# Substitutions in a nanobody directed against a bacterial helix-turn-helix protein

The target was a bacterial helix-turn-helix domain-containing protein.

Target sequence: MAHQETGAERLLTEAEVADRLSVKRQTLQAWRARGHGPGFIKVGAAVRYSSAAVAAWLATRTVTPRVGRGGVAL

Starting nanobody, numbered sequentially along the chain: QVQLVESGGGLVQAGGSLRLSCAASGFTFSTADFHWYRQAPGKEREWVAAIFAGGGQTHYADSVKGRFTISRDNAKNTVYLQMNSLKPEDTAVYYCNVLVPESEEYYRSYWGQGTQVTVSS

All structures, and all judgements of whether binding rose, fell or held, were computed rather than measured.

(1) The first candidate had tyrosine in place of His59, a CDR2 residue that hydrogen-bonded to the backbone of target Gly37 and lay against Trp57 and Thr60. Its predicted binding trailed that of the starting design, which was retained. Tyrosine reproduced these contacts, but the binder's Gln57 lost its own hydrogen bond to Gly37, so the larger ring may have disturbed its neighbour.

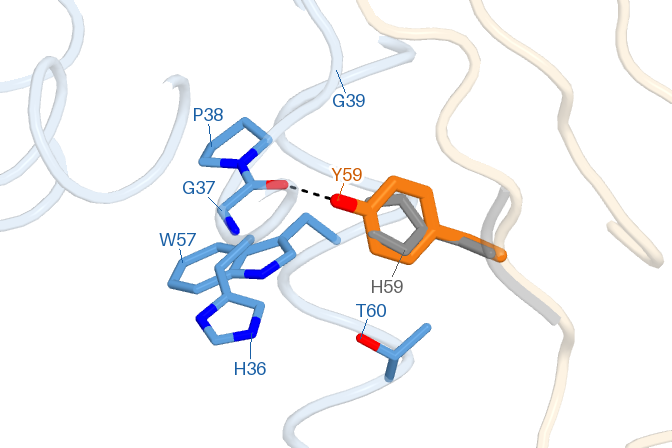
Tyrosine (orange) in place of His59 (gray), with target residues in blue, including Gly37, Trp57 and Thr60. These views use one predicted model apiece and draw its polar contacts as dashes; the text goes by what most predictions agree on, which may be fewer bonds.

(2) Leucine was placed in CDR2 in place of Gly55, which only grazed target Phe40. The computed affinity declined, and the substitution was dropped. Leucine did pack against Phe40, so the contacts leave the decline unexplained; the loop may need a backbone shape that glycine adopts more easily.

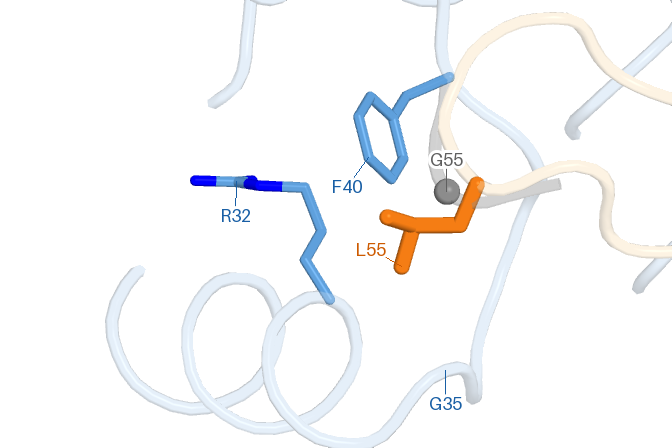
Leucine in place of Gly55, with target Arg32, Gly35 and Phe40.

(3) Histidine was tried in place of Arg108, a CDR3 residue resting on target Ala8. Modelled binding stayed about where it was, and arginine was kept. Histidine retained the Ala8 contact and hydrogen-bonded to target Gln4, while the binder's Ser109 formed a backbone bond with Glu5. The binder's Asp33, however, lost its packing on Ile41, which may have offset these gains.

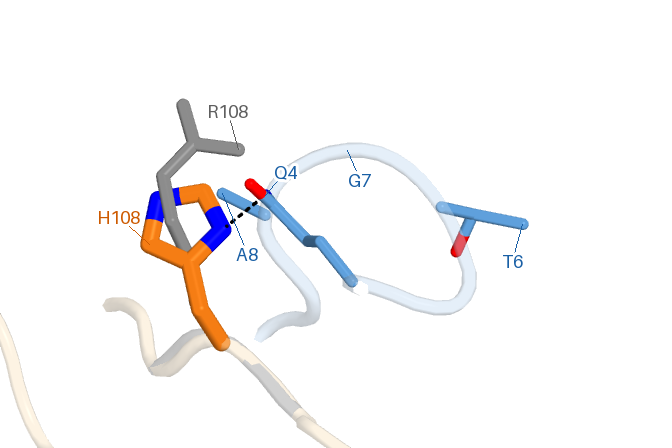
Histidine in place of Arg108, with target Gln4, Thr6, Gly7 and Ala8.

(4) This candidate carried aspartate in place of Tyr107. The CDR3 tyrosine packed against target Glu9, Arg10, Leu11 and Ser50, and hydrogen-bonded to Glu9 through both backbone and side chain. Predicted binding fell far below that of the starting design, and the candidate was discarded. No reliable bound arrangement emerged. Losing the ring probably removed a broad packing surface, and a negative charge beside Glu9 may have compounded the loss.

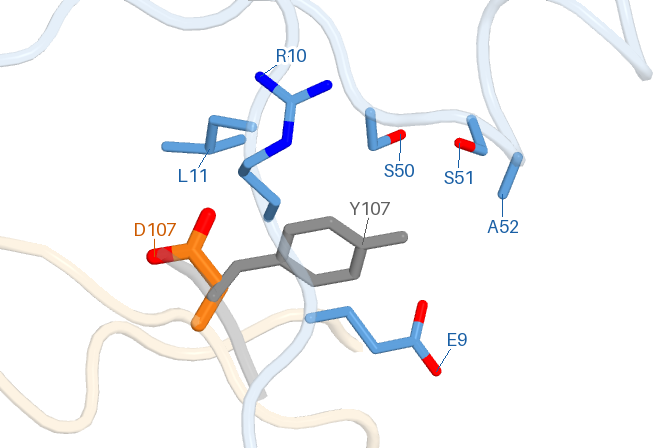
Aspartate in place of Tyr107, laid onto the earlier design's pose, with target Glu9 to Leu11 and Ser50 to Ala52.

(5) In CDR1, valine was introduced in place of His35, which sat against target Ala52. The expected affinity declined sharply, so histidine remained. The complex could not be modelled with confidence. A short, branched side chain may have failed to fill the space against the target helix, or to support the surrounding binder residues.

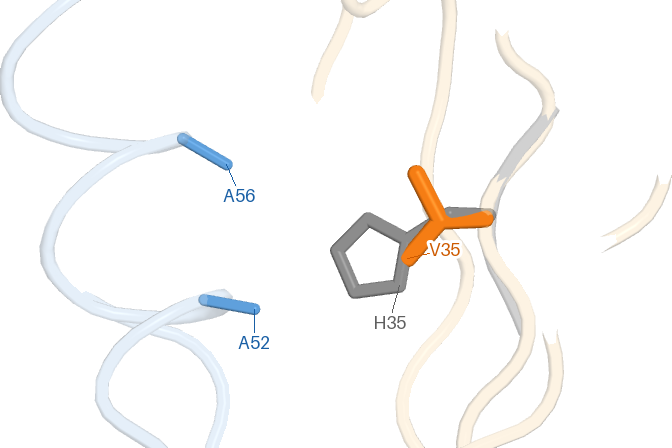
Valine in place of His35, with target Ala52 and Ala56.

(6) Arginine was tested in place of Tyr106, whose ring in CDR3 lay against target Ala8 and Arg10. Computed binding became much worse, and the starting design again stood. Without a dependable pose the cause could only be inferred: a flexible, positively charged side chain would be a poor replacement for a neutral ring beside Arg10.

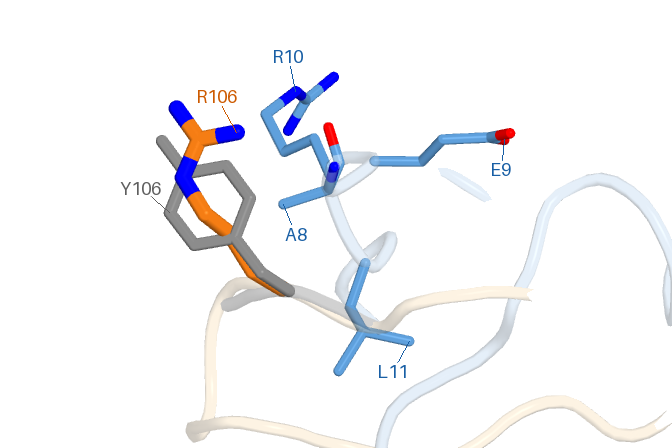
Arginine in place of Tyr106, with target Ala8 to Leu11.

(7) The next candidate had tryptophan in place of Ser109, a CDR3 residue in only slight contact with target Gln4, Glu5 and Thr6. Its predicted binding surpassed that of the starting design, and it became the best design so far. Trp109 packed along Glu5, Thr6 and Gly7, and its backbone hydrogen-bonded to Thr6 and Gly7. Nearby, the binder's Tyr110 met Thr6 and Trp111 formed a backbone bond with Glu5, while Arg108 shifted from Ala8 to Gly7. The broad indole ring probably helped hold the target's N-terminal strand alongside CDR3, outweighing the loss of the binder's Tyr106 contact with Ala8 and Gln57 bond to His36.

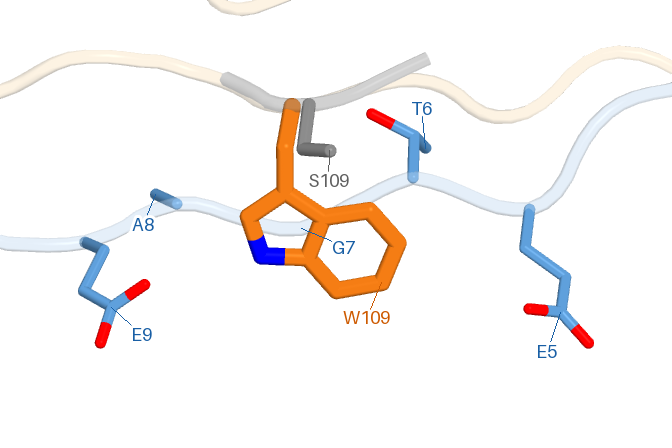
Tryptophan in place of Ser109, with target Glu5 to Glu9.

(8) On this background, serine was tried in place of Tyr107, which bonded to target Glu9 and packed against Glu9 to Leu11 and Ser50. The modelled affinity declined steeply, and tyrosine was kept. Serine preserved the backbone pairing with Glu9 but packed only on Leu11, and the binder's His59 lost its bond to Gly37. Since a neutral residue fared badly here, as aspartate had, the missing ring was the likeliest common cause.

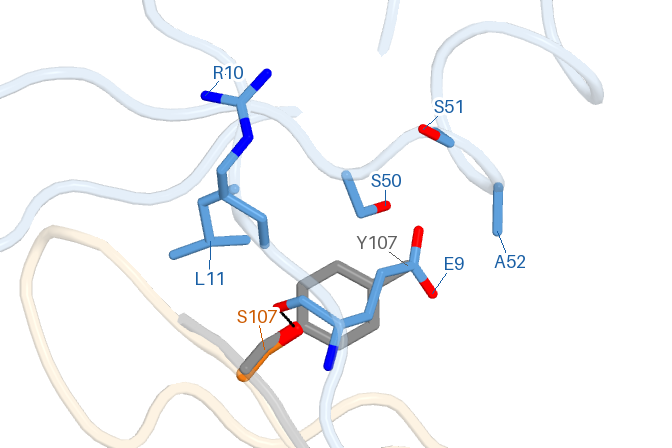
Serine in place of Tyr107, with target Glu9 to Leu11 and Ser50 to Ala52.

(9) Glutamate was introduced in place of Asp33, a CDR1 residue that by this stage only brushed target Phe40, Ile41 and Ser50. Binding was predicted to get better, and the substitution was carried forward with Trp109. Glu33 packed on Ile41 and hydrogen-bonded to Ser50. The binder's Trp111 also gained a bond to Gln4, although His59 slipped off target Trp57. With the charge unchanged, the benefit probably came from the longer reach of glutamate.

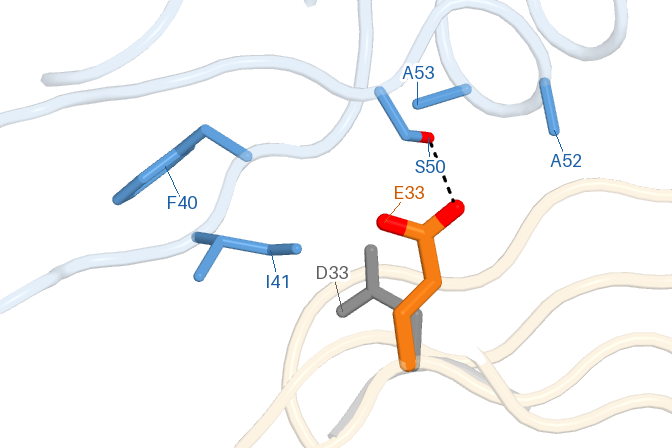
Glutamate in place of Asp33, with target Phe40, Ile41, Ser50, Ala52 and Ala53.

(10) This candidate had tryptophan in place of Tyr106, now only loosely in touch with target Glu9, Arg10 and Leu11. Its computed binding resembled that of the best design so far, which went unchanged. Tryptophan packed against Ala8, Glu9 and Arg10. The site thus appeared to accept a larger ring, although the added contact brought no clear gain.

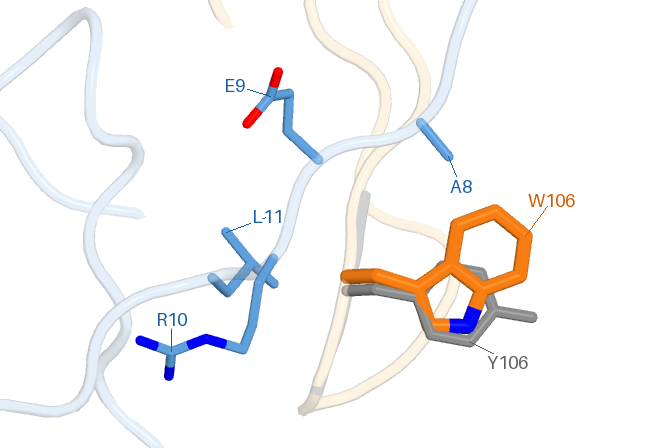
Tryptophan in place of Tyr106, with target Ala8 to Leu11.

(11) Serine was tested in place of Ala32, a CDR1 residue with no consistent target contact. The predicted affinity held steady, and the substitution was not adopted. Serine was equally remote from the target, which presumably left its hydroxyl group nothing to add to the interface.

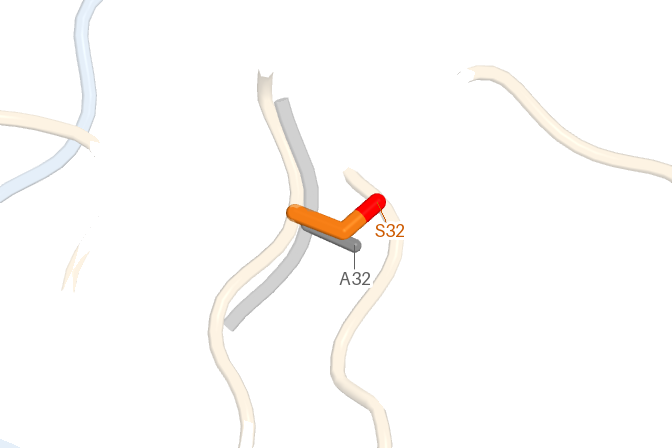
Serine in place of Ala32, with no target residue near enough to be drawn.

(12) Phenylalanine was tried in place of Tyr106, which still skimmed target Glu9 to Leu11. Expected binding stayed essentially where it was, and tyrosine remained. Phenylalanine packed on Arg10, and the binder's His59 regained contact with Trp57. The tyrosine hydroxyl therefore seemed dispensable, consistent with a site that accepted various aromatic rings.

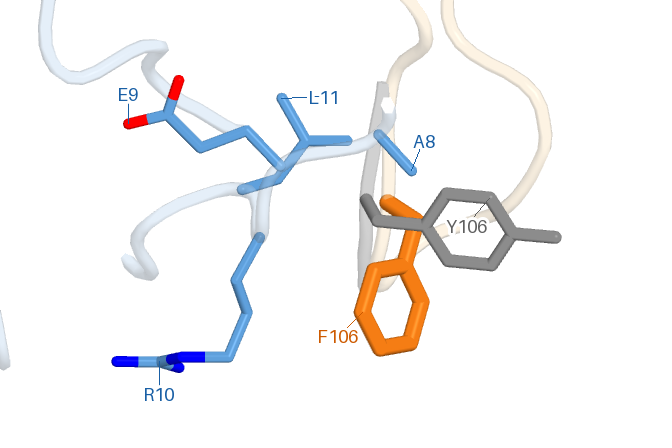
Phenylalanine in place of Tyr106, with target Ala8 to Leu11.

(13) This candidate combined tyrosine in place of Ser103 with phenylalanine in place of Tyr106. The original CDR3 residues made only marginal contacts, Ser103 with target Leu11 and Val43, and Tyr106 with Glu9 to Leu11. Modelled binding trailed that of the best design so far, and neither substitution was kept. Phe106 again packed on Arg10, but Tyr103 came into no firmer contact than serine had, and the binder's Arg108 lost Gly7. As Phe106 alone had been neutral, the likely liability was Tyr103, whose bulk may have disturbed the loop.

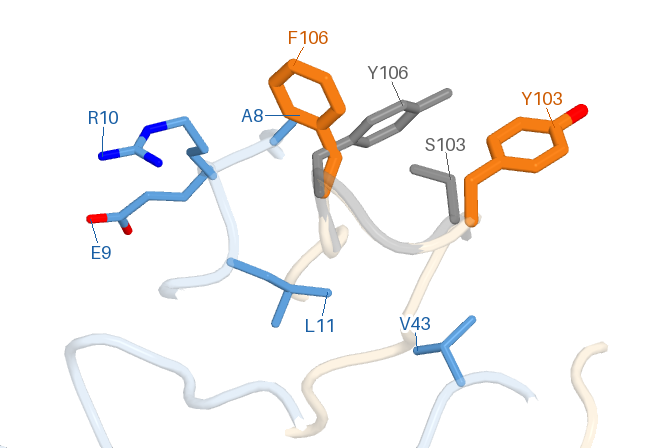
Tyrosine in place of Ser103 and phenylalanine in place of Tyr106, with target Ala8 to Leu11 and Val43.

(14) Glutamine was introduced in place of Trp109, which lay along target Glu5 to Gly7 and made backbone hydrogen bonds to Thr6 and Gly7. The computed affinity declined, so tryptophan was retained. Glutamine instead packed on and hydrogen-bonded to Glu9. The binder's Tyr110 lost Thr6, and Trp111 exchanged its bonds with Gln4 and Glu5 for a backbone bond with His3. Like the original serine, glutamine apparently lacked the flat surface that held this strand in position.

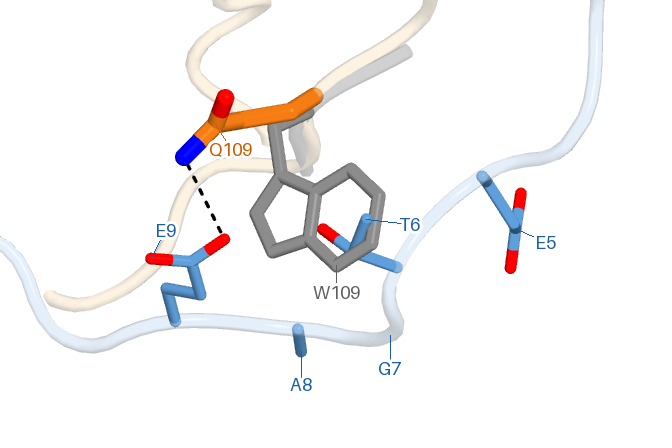
Glutamine in place of Trp109, with target Glu5 to Glu9.

(15) Threonine was tested in place of Glu104, a CDR3 residue that packed on target Val43 and Ala46 and engaged Arg48 through a salt bridge and its own backbone. Binding was predicted to stay much the same, and glutamate was kept. Threonine preserved the Val43 contact and the backbone hydrogen bond to Arg48, but lost Ala46 and the salt bridge. The charge pair evidently added little, perhaps because water competed for both partners.

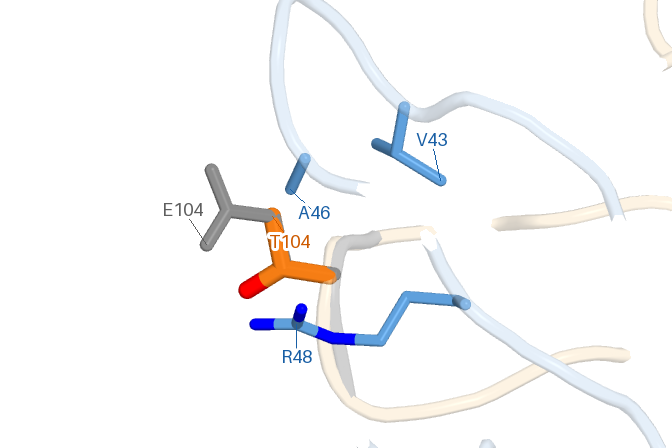
Threonine in place of Glu104, with target Val43, Ala46 and Arg48.

(16) This candidate paired proline in place of Gly54 with tryptophan in place of Tyr106. In CDR2, Gly54 had by now no consistent target contact, while Tyr106 lightly touched target Glu9 to Leu11. Predicted binding surpassed that of the best design so far, and both substitutions were adopted. Pro54 packed on Phe40, and Trp106 on Glu9 and Arg10. Because Trp106 alone had been neutral, the gain plausibly depended on proline, which can stiffen a loop and present a nonpolar ring. Proline was not tested alone, however, so a joint effect remained possible.

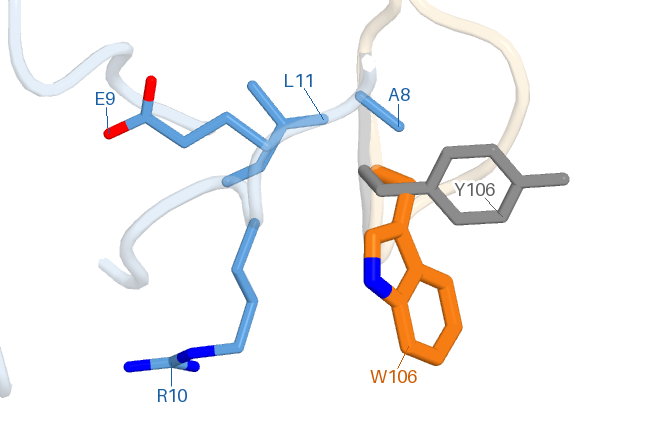
Tryptophan in place of Tyr106, with target Ala8 to Leu11.

The last candidate was the best overall. It differed from the starting nanobody in carrying Glu33, Pro54, Trp106 and Trp109, and was predicted to bind far better, through a confidently modelled interface.

Final sequence: QVQLVESGGGLVQAGGSLRLSCAASGFTFSTAEFHWYRQAPGKEREWVAAIFAPGGQTHYADSVKGRFTISRDNAKNTVYLQMNSLKPEDTAVYYCNVLVPESEEWYRWYWGQGTQVTVSS

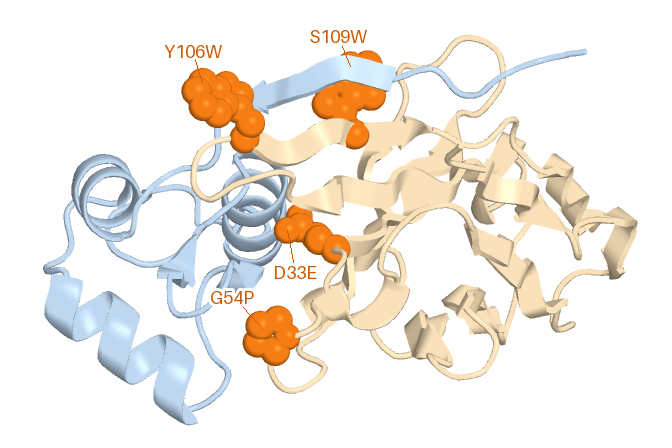
The whole final complex, with the target in pale blue, the binder in pale orange and side chains that differ from the start as orange spheres.

Taken together, the predictions favored a CDR3 that ran along target Glu5 to Leu11, combining backbone hydrogen bonds with aromatic packing. They favored tyrosine at binder position 107, against target Glu9 to Leu11 and Ser50, and tryptophan at 109, against Glu5 to Gly7. Position 106, beside target Arg10, accepted tyrosine, phenylalanine or tryptophan. Elsewhere, the preferred binder residues were a glutamate at 33 long enough to reach target Ile41 and Ser50, histidines at 35 and 59 facing Ala52 and Gly37, and proline at 54 against Phe40, the last tested only alongside Trp106. The binder's Trp47 and Phe52 also packed on the target helix spanning Ala53 to Thr60, but were never varied.

The predictions disfavored small or non-aromatic polar replacements at binder positions 107 and 109, arginine at 106, valine at 35, and added bulk at 55, 59 and probably 103. Positions 32, 104 and 108 tolerated the substitutions tried. New contacts alone did not ensure better predicted binding, and the favored substitutions were those that gave a loosely engaged position a close fit to the target while sparing the aromatic anchors.